Substitutions in a nanobody against a universal stress protein

The target, a universal stress protein from Actinomadura (possibly one domain of it): MLVHDRDVPAGLRRYAGEAVEVVIGHRGRGGFTELLLGSTGLRLAGHYPGPVIVVRDQTGTTAGEVVVGLDLTEDPEPALDYAFAAAAARGARLRALHAWRPAPLAAKAGVDLQGAARTLLNHLAAVLAPWQDRHPDIEIVRDVVIGHPVDELVESGATADLVVVGSRGRSFPLGSVSHGVIHHARCPVAVVRPYD

The starting nanobody: QVQLVESGGGLVQTGDSLRLSCAASGRTSGIRTMGWFRQAPGKERELVAAILLRDGRTYYADFAKGRFTISRDNAKNMLYLRMSSLKPEDTAVYYCAAGYSSLVVDEPEDYNYWGQGTQVTVSS

Predicted starting complex, target first:
């Protein structure tokens, strides 16, 4: 069931408490892929203890891929649990995307960006190893890029079935990356909360 | 899955030119880099050239600079390597490769998919 942001009655909150996950959408905006998520939808995404999926019109072809955004400084387990389950259910490959920006001074000093990127790829591989062991049939793409996390997740989402992001914390407001991805992504976005 | 199929190898004489082609098919979205590697008998696989798909930036091994040109046709999902002024030491199996990184491009382990290779033999 799709619910308007304005149309989230007390009954929906009651049913959401019984659900494994909550799916919300918005009325379309012709010609633009930008999601205008009202205060009720953002409050639900920030407060519901289970996963919240924001559904929207997709405007491109999909590659049978689930993208998970990882910042590598937070506990990856909730987002990875969800993303791998979603990929398995869809028969999709999983892209684990980490976007980073080297410090401007380090770039000017001729720091070996290729070596830094190789270190991050190795770290990402280590983080993913337990999940790879549990899901041997899922193709995993380890994706480290220089760029802004929102921009890179939105770009990857243009051909993805789903983008998975964390909510940073258990409370509203959402972190800046999850908030930006929800607003700009052109595919469904799952917001996953930390475990207690 | 990504499939890569090379063609255009063969026997040529020193000084000749040759163009290798690589057709990419399958789940190619998200590939950021394609490249050519070569392996001579008894040697390790080494980079010949790489191209970044987003902006077309290229990288060449020292032995290839000035003699070899990597290019691609996005519409046809084709990668090319034009080799000129060929020498006997260019004799090797040439491999097409594709990878998800745009930052690490010079080692075989930086690439996720490989063709079966095409033989190039340069006679004296």
């Amino acid at each position: 069931m799709l619910v308007h942001d304005r149309d989230v009655p007390a009954g929906l909150r009651r049913y959401a408490g019984e659900a494994v996950e909550v799916v919300i959408g918005h009325r379309g905006r012709g010609g633009f892929t930008e999601l205008l998520l009202g205060s009720t939808g953002l409050r639900l995404a920030g407060h519901y203890p289970g996963p919240v999926i924001v559904v929207r019109d997709q405007t491109g072809t999909t590659a049978g891929e689930v993208v998970v955004g990882l910042d590598l400084t937070e506990d990856p387990e909730p987002a990875l649990d969800y993303a791998f389950a979603a990929a398995a259910a869809r028969g999709a490959r999983l892209r684990a995307l980490h976007a980073w920006r080297p410090a401007p001074l380090a770039a000017k000093a001729g720091v070996d960006l290729q070596g830094a990127a190789r270190t991050l790829l190795n770290h990402l591989a280590a983080v993913l190893a337990p999940w790879q062991d549990r899901h041997p049939d899922i193709e995993i793409v380890r994706d480290v890029v220089i760029g802004h996390p929102v921009d890179e997740l939105v770009e990857s989402g243009a051909t993805a079935d789903l983008v998975v992001v964390g909510s940073r914390g258990r409370s509203f407001p959402l972190g800046s990356v999850s908030h930006g991805v929800i607003h700009h992504a052109r595919c469904p976005v799952a917001v996953v909360r930390p475990y207690d | 899955q990504v499939q890569l199929v090379e063609s255009g190898g063969g026997l040529v004489q020193t000084g000749d030119s040759l163009r290798l082609s690589c057709a990419a098919s399958g789940r190619t979205s998200g590939i950021r880099t394609m490249g050519w590697f070569r392996q001579a008998p008894g040697k390790e696989r080494e980079l010949v050239a790489a191209i970044l798909l987003r902006d077309g930036r290229t990288y060449y091994a020292d032995f290839a600079k000035g003699r070899f040109t990597i290019s691609r046709d996005n519409a046809k999902n084709m990668l090319y390597l034009r080799m000129s002024s060929l020498k006997p030491e260019d004799t090797a199996v040439y491999y097409c490769a594709a990878g998800y990184s745009s930052l690490v491009v010079d080692e075989p382990e930086d690439y996720n998919y490989w063709g079966q290779g095409t033989q190039v033999t340069v006679s004296s």

The site spans target strands carrying Arg93, Arg95 and Val141 through Ile146, a helix bearing Gln114, Ala117, Arg118 and Leu121, and an acidic helical patch at Glu152 and Glu155. Numbering is sequential along each chain, with no antibody scheme. All structures and binding effects here come from computation, not measurement. Each mutant is made from, and compared with, the working design, the best so far.

What happens with p.Arg32Lys in CDR1 and p.Arg54Asn in CDR2? The mutant is a poorer predicted binder. The original arginines form salt bridges, Arg32 with target Asp143 and Arg54 with target Glu152 and Glu155. Lysine keeps the charge and asparagine drops it, but the mutant cannot be placed reliably, and neither change can be singled out.

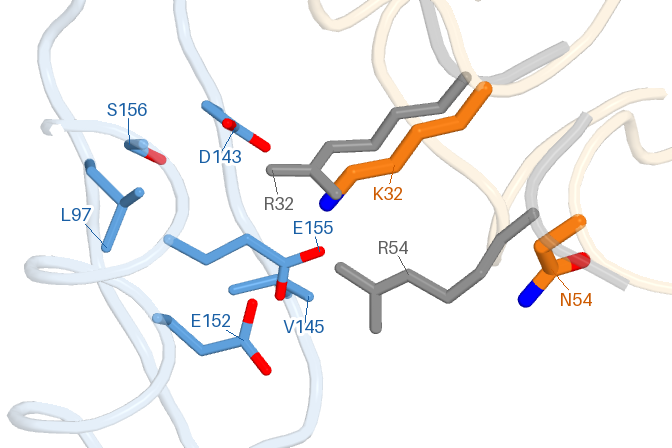
Substitutions p.Arg32Lys and p.Arg54Asn, old side chains gray and new orange, with target residues including Asp143, Glu152 and Glu155 in blue. The close-ups each come from a single predicted structure, whose polar contacts are dashed; some don't hold up in repeat predictions, and the text doesn't count them.

How does p.Gly30Ser in CDR1 fare with p.Arg54Ser? The pair is computed to be strongly unfavorable. Gly30 only grazes target Arg95, whereas Arg54 has salt bridges that serine cannot replace. Lost charge is a plausible cause, though the mutant's placement is uncertain.

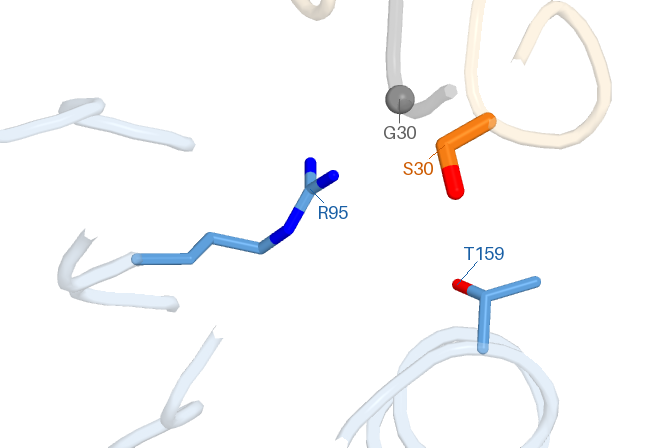
Substitution p.Gly30Ser with target Arg95 and Thr159.

What about p.Arg54Pro with p.Glu109Trp in CDR3? This mutant is far inferior by the score. Glu109 has no lasting target contact to lose, while proline removes the charge facing the target's glutamates and constrains the backbone. No dependable complex emerges to separate the effects.

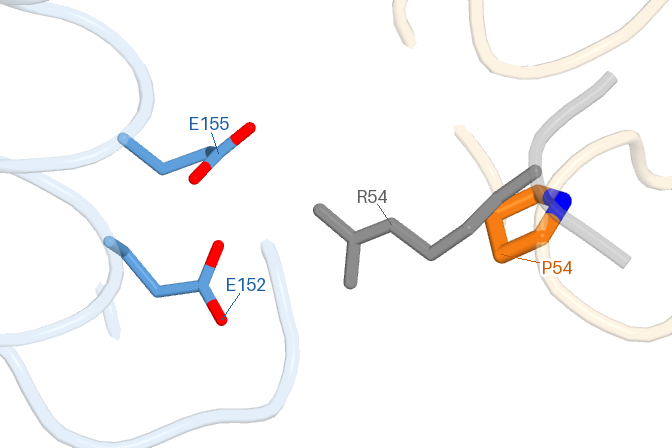
Substitution p.Arg54Pro with target Glu152 and Glu155.

What do p.Ser101Asp and p.Val104Ile do in CDR3? They give a poorer predicted binder. Ser101 brushes target Leu121, and Val104 nestles against target Gln114, Ala117, Arg118 and Leu121. Charge beside a leucine or extra bulk against the helix could be responsible, but the new contacts are unresolved.

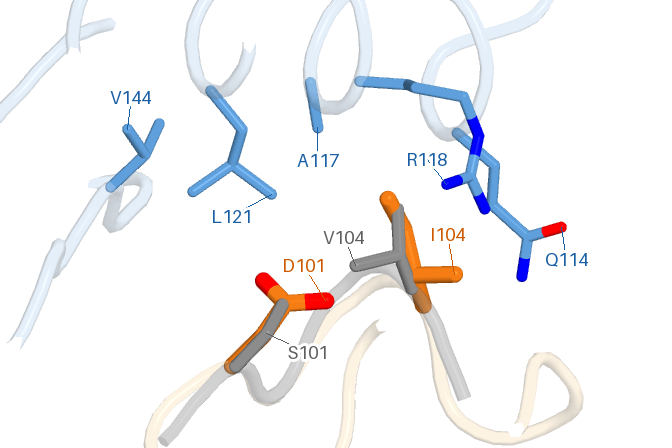
Substitutions p.Ser101Asp and p.Val104Ile with target Gln114, Ala117, Arg118 and Leu121.

How does p.Gly30Ile do alone? It is computed to be unfavorable, and the working design is still the starting one. Glycine's faint contact with target Arg95 explains little, and the mutant has no trustworthy placement. Perhaps this turn of CDR1 needs glycine's flexibility or small size.

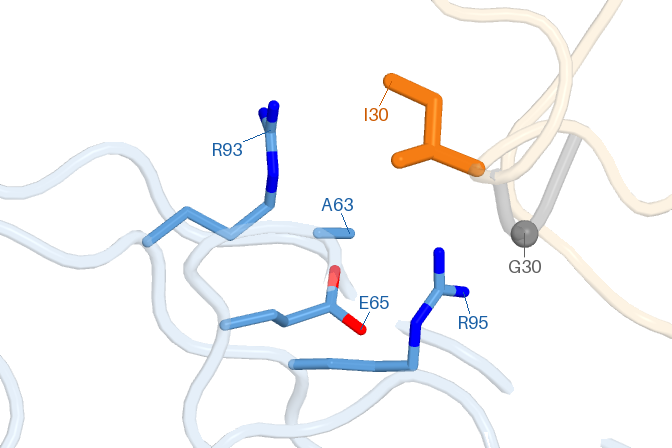
Substitution p.Gly30Ile with target Ala63, Glu65, Arg93 and Arg95.

What does p.Ser101Gln bring to CDR3? The mutant is superior by the score and becomes the working design. Where serine hardly reaches target Leu121, glutamine lies against it and hydrogen-bonds to the backbone of target Arg142. Its length and neutral amide probably allow both, outweighing the lost packing between binder Tyr100 and target Arg93.

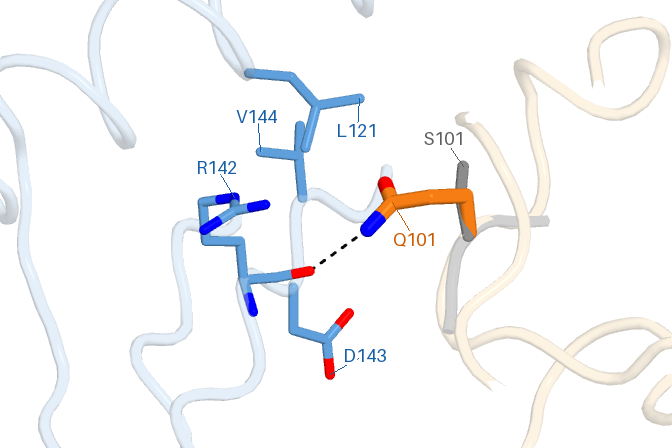
Substitution p.Ser101Gln with target Leu121 and Arg142 through Val144.

How do p.Gln101Glu and p.Val104Asp compare? They make a much poorer predicted binder, with no reliable placement. Glutamate lacks the hydrogen-bond donor that Gln101 may offer the target's Arg142 backbone, and aspartate puts charge where Val104 rests on target Gln114 and Arg118. Either could be costly.

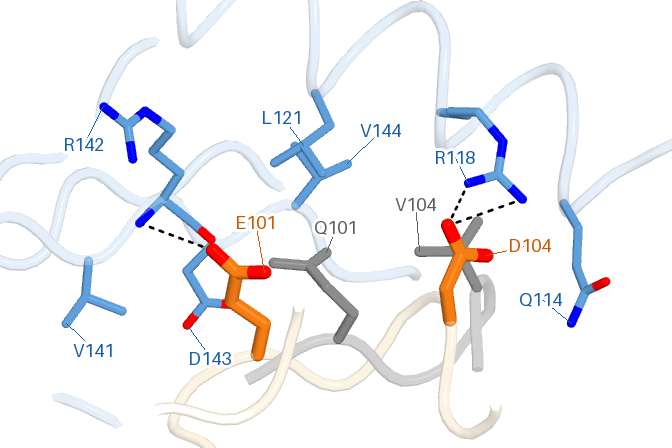
Substitutions p.Gln101Glu and p.Val104Asp with target Gln114, Arg118, Leu121 and Arg142.

What comes of p.Arg54Asp with p.Tyr100Arg in CDR3? The combination is computed to be highly unfavorable. Arg54 pairs with target Glu152, while Tyr100 hydrogen-bonds to target Arg93 and touches Arg95 and Val141. Both replacements would face like charges, so repulsion is a reasonable guess, although the mutant's position is unsettled.

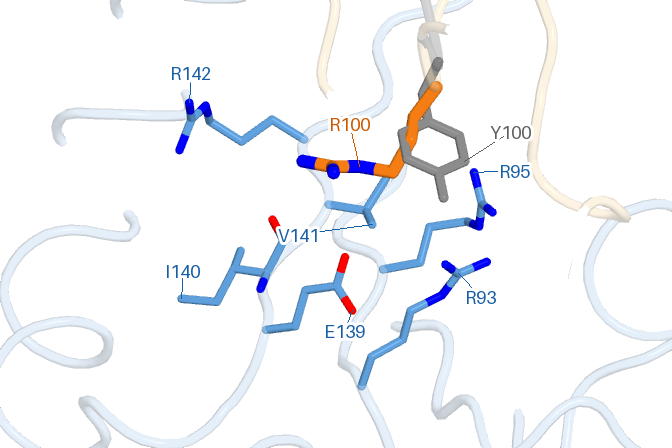
Substitution p.Tyr100Arg, laid onto the earlier design's pose, with target Arg93, Arg95 and Val141.

What is the effect of p.Ser29Tyr in CDR1? The mutant is about level by the score and is not kept. Tyrosine preserves serine's backbone hydrogen bond to target Arg93 and its contact with Thr159. It also reaches target Ala63, but binder Arg27 stops packing there, suggesting an even trade.

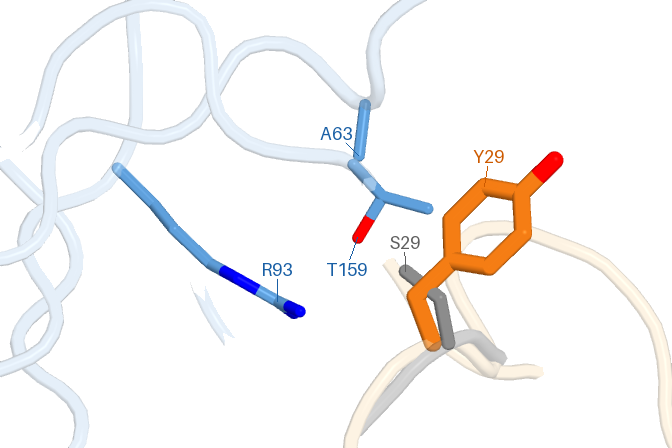
Substitution p.Ser29Tyr with target Ala63, Arg93 and Thr159.

And p.Arg54Tyr together with p.Gln101Asn? The result is far inferior by the score. Tyrosine cannot form Arg54's salt bridge to target Glu152, and asparagine may be too short to span target Leu121 and Arg142 as glutamine does. Without a credible complex, their shares are unknown.

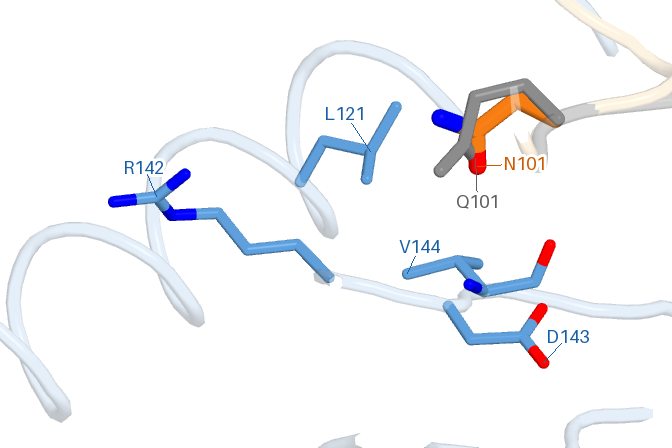
Substitution p.Gln101Asn with target Leu121 and Arg142 through Val144.

Does p.Ser102Gly in CDR3 matter? It yields a poorer predicted binder. Serine's light touch on target Val145 disappears, as do binder Gln101's hydrogen bond to Arg142 and binder Ser29's contact with Thr159. Binder Leu103 newly meets target Trp100. These scattered changes suggest that serine helps hold the loop's shape.

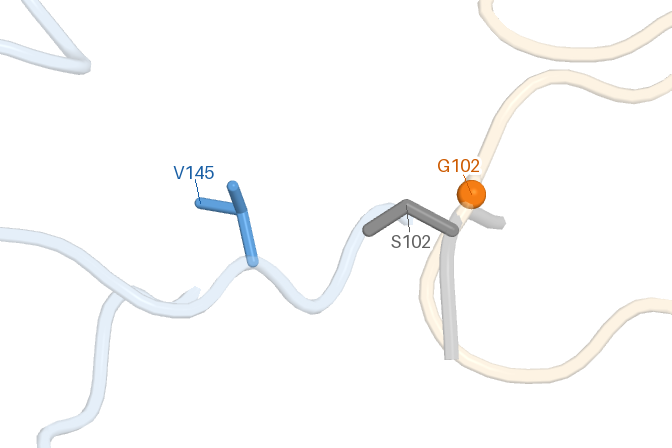
Substitution p.Ser102Gly with target Val145.

What does p.Arg54Phe do by itself? It is computed to be unfavorable. The ring leans on target Glu155, but the salt bridge to Glu152 is gone, and CDR1 both gains and loses contacts. Hydrophobic contact seems a poor exchange for positive charge on this acidic patch.

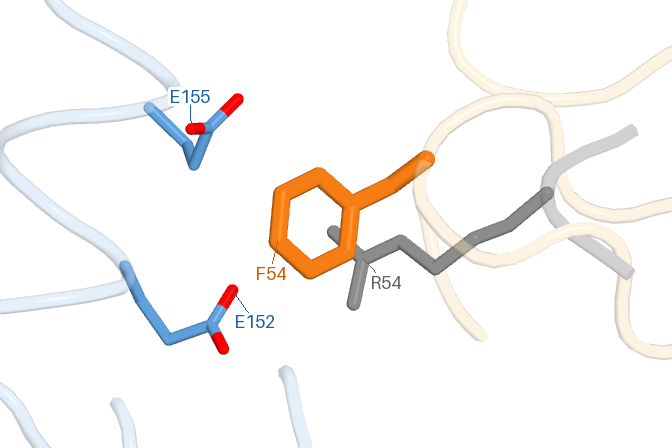
Substitution p.Arg54Phe with target Glu152 and Glu155.

What follows from p.Leu103Val and p.Asp106Gln in CDR3? The mutant is a better predicted binder, and both substitutions enter the working design. Valine keeps leucine's contacts with target Ala117 and Ile146, trading a backbone hydrogen bond to Gln114 for packing against Leu113 and Gln114. Binder Val104 also gains target Ala117. Glutamine gives up aspartate's salt bridge to target Arg118 and just skims Gln114. A closer fit to the helix may compensate, but neither substitution can take the credit alone.

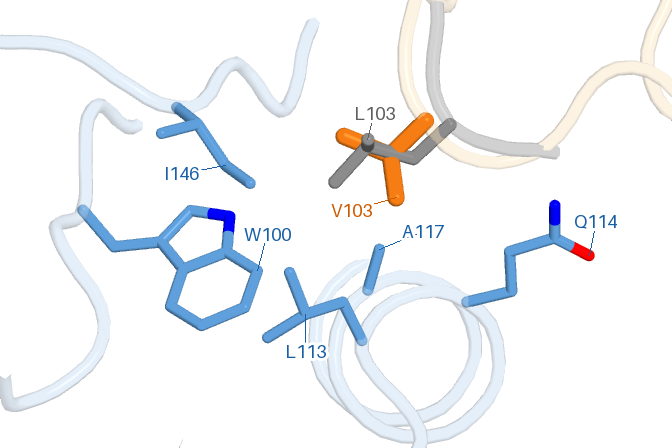
Substitution p.Leu103Val with target Leu113, Gln114, Ala117 and Ile146.

How does p.Arg54Lys fare? It is computed to be roughly neutral, so arginine stays. Arginine bridges target Glu152 and Glu155, lysine only Glu155, and binder Val104 loses target Ala117. Set beside phenylalanine, this suggests that the charge matters more than which side chain delivers it.

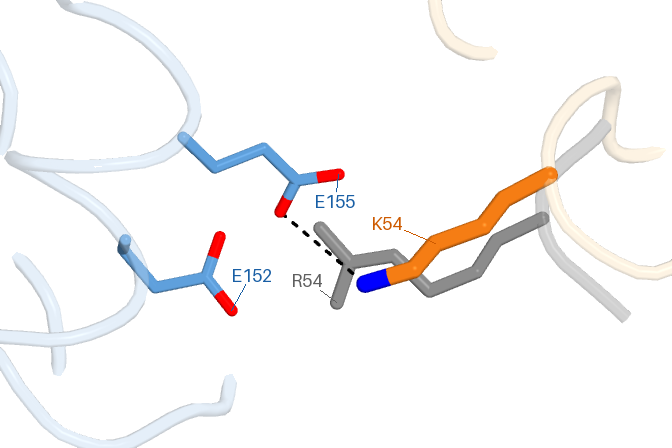
Substitution p.Arg54Lys with target Glu152 and Glu155.

What about p.Tyr100Leu in CDR3? The mutant is far superior by the score and takes over as the working design. Leucine keeps tyrosine's contact with target Val141, rests against Arg93 instead of hydrogen-bonding to it, and adds a backbone hydrogen bond to Arg95. In CDR1, Gly30 and Arg32 engage target Arg95 and Arg27 meets Gly64, while Arg32 leaves Asp143 and Val145 and Ser29 loses its bond to Arg93. The smaller hydrophobic side chain may let both loops settle more snugly.

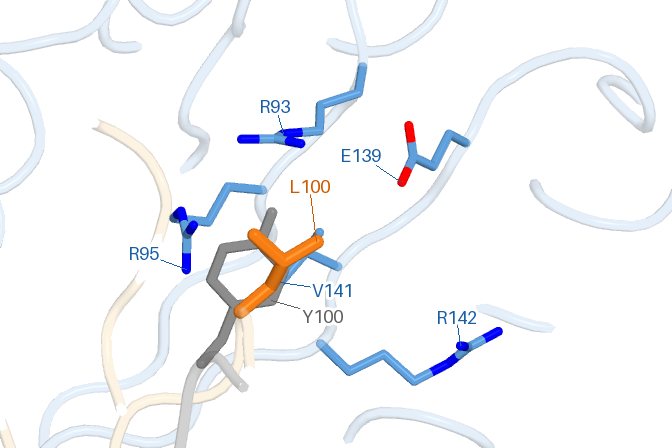
Substitution p.Tyr100Leu with target Arg93, Arg95 and Val141.

Where does p.Leu100Ser lead? To a poorer predicted binder, so leucine remains. Serine retains the backbone bond to target Arg95 and the Val141 contact but no longer reaches Arg93, and binder Arg27 loses target Gly64. Smallness alone seems insufficient; leucine's hydrocarbon probably suits the nonpolar stem of Arg93.

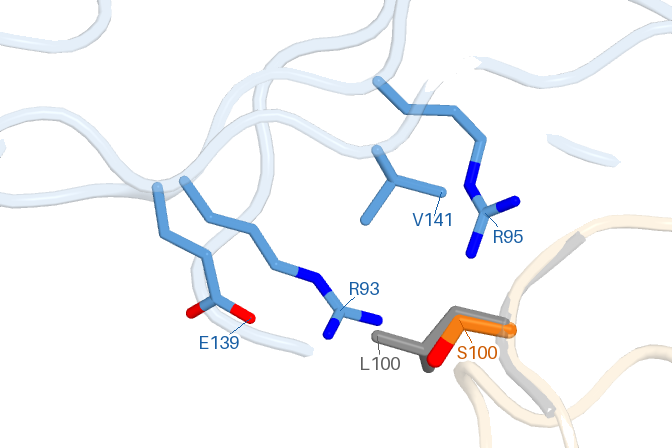
Substitution p.Leu100Ser with target Arg93, Arg95 and Val141.

The best design carries p.Tyr100Leu, p.Ser101Gln, p.Leu103Val and p.Asp106Gln, and is a far better predicted binder than the start, with a confidently modelled interface: QVQLVESGGGLVQTGDSLRLSCAASGRTSGIRTMGWFRQAPGKERELVAAILLRDGRTYYADFAKGRFTISRDNAKNMLYLRMSSLKPEDTAVYYCAAGLQSVVVQEPEDYNYWGQGTQVTVSS

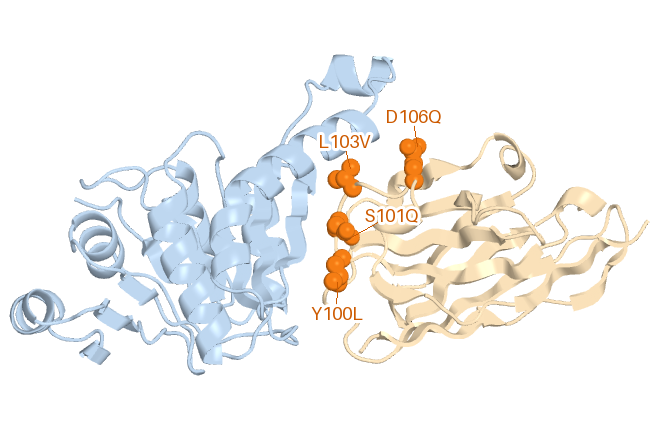
The final complex, target pale blue and binder pale orange, with side chains that differ from the start as orange spheres.

The predictions favor a compact, largely hydrophobic CDR3 across the target's strands and helix. Binder position 100 does best with leucine, against target Arg93 and Val141. Valines at 103 and 104 cover target Ala117, Leu121, Val145 and Ile146, and Ser102 hydrogen-bonds to target Asp143. Glutamine is favored at 101, although its earlier contacts do not persist in the final model. Binder Asp110 pairs with target Arg118, and binder position 54 needs arginine or lysine for Glu152 and Glu155. In CDR1, Arg27 holds the target backbone at Ala63 and Gly64, Gly30 and Arg32 meet Arg95, and position 29 tolerates tyrosine.

The predictions argue against losing the positive charge at binder position 54, bulk at 30, serine at 100 and glycine at 102. Acids at 101 or 104 and arginine at 100 also look risky, though they appear only alongside other substitutions.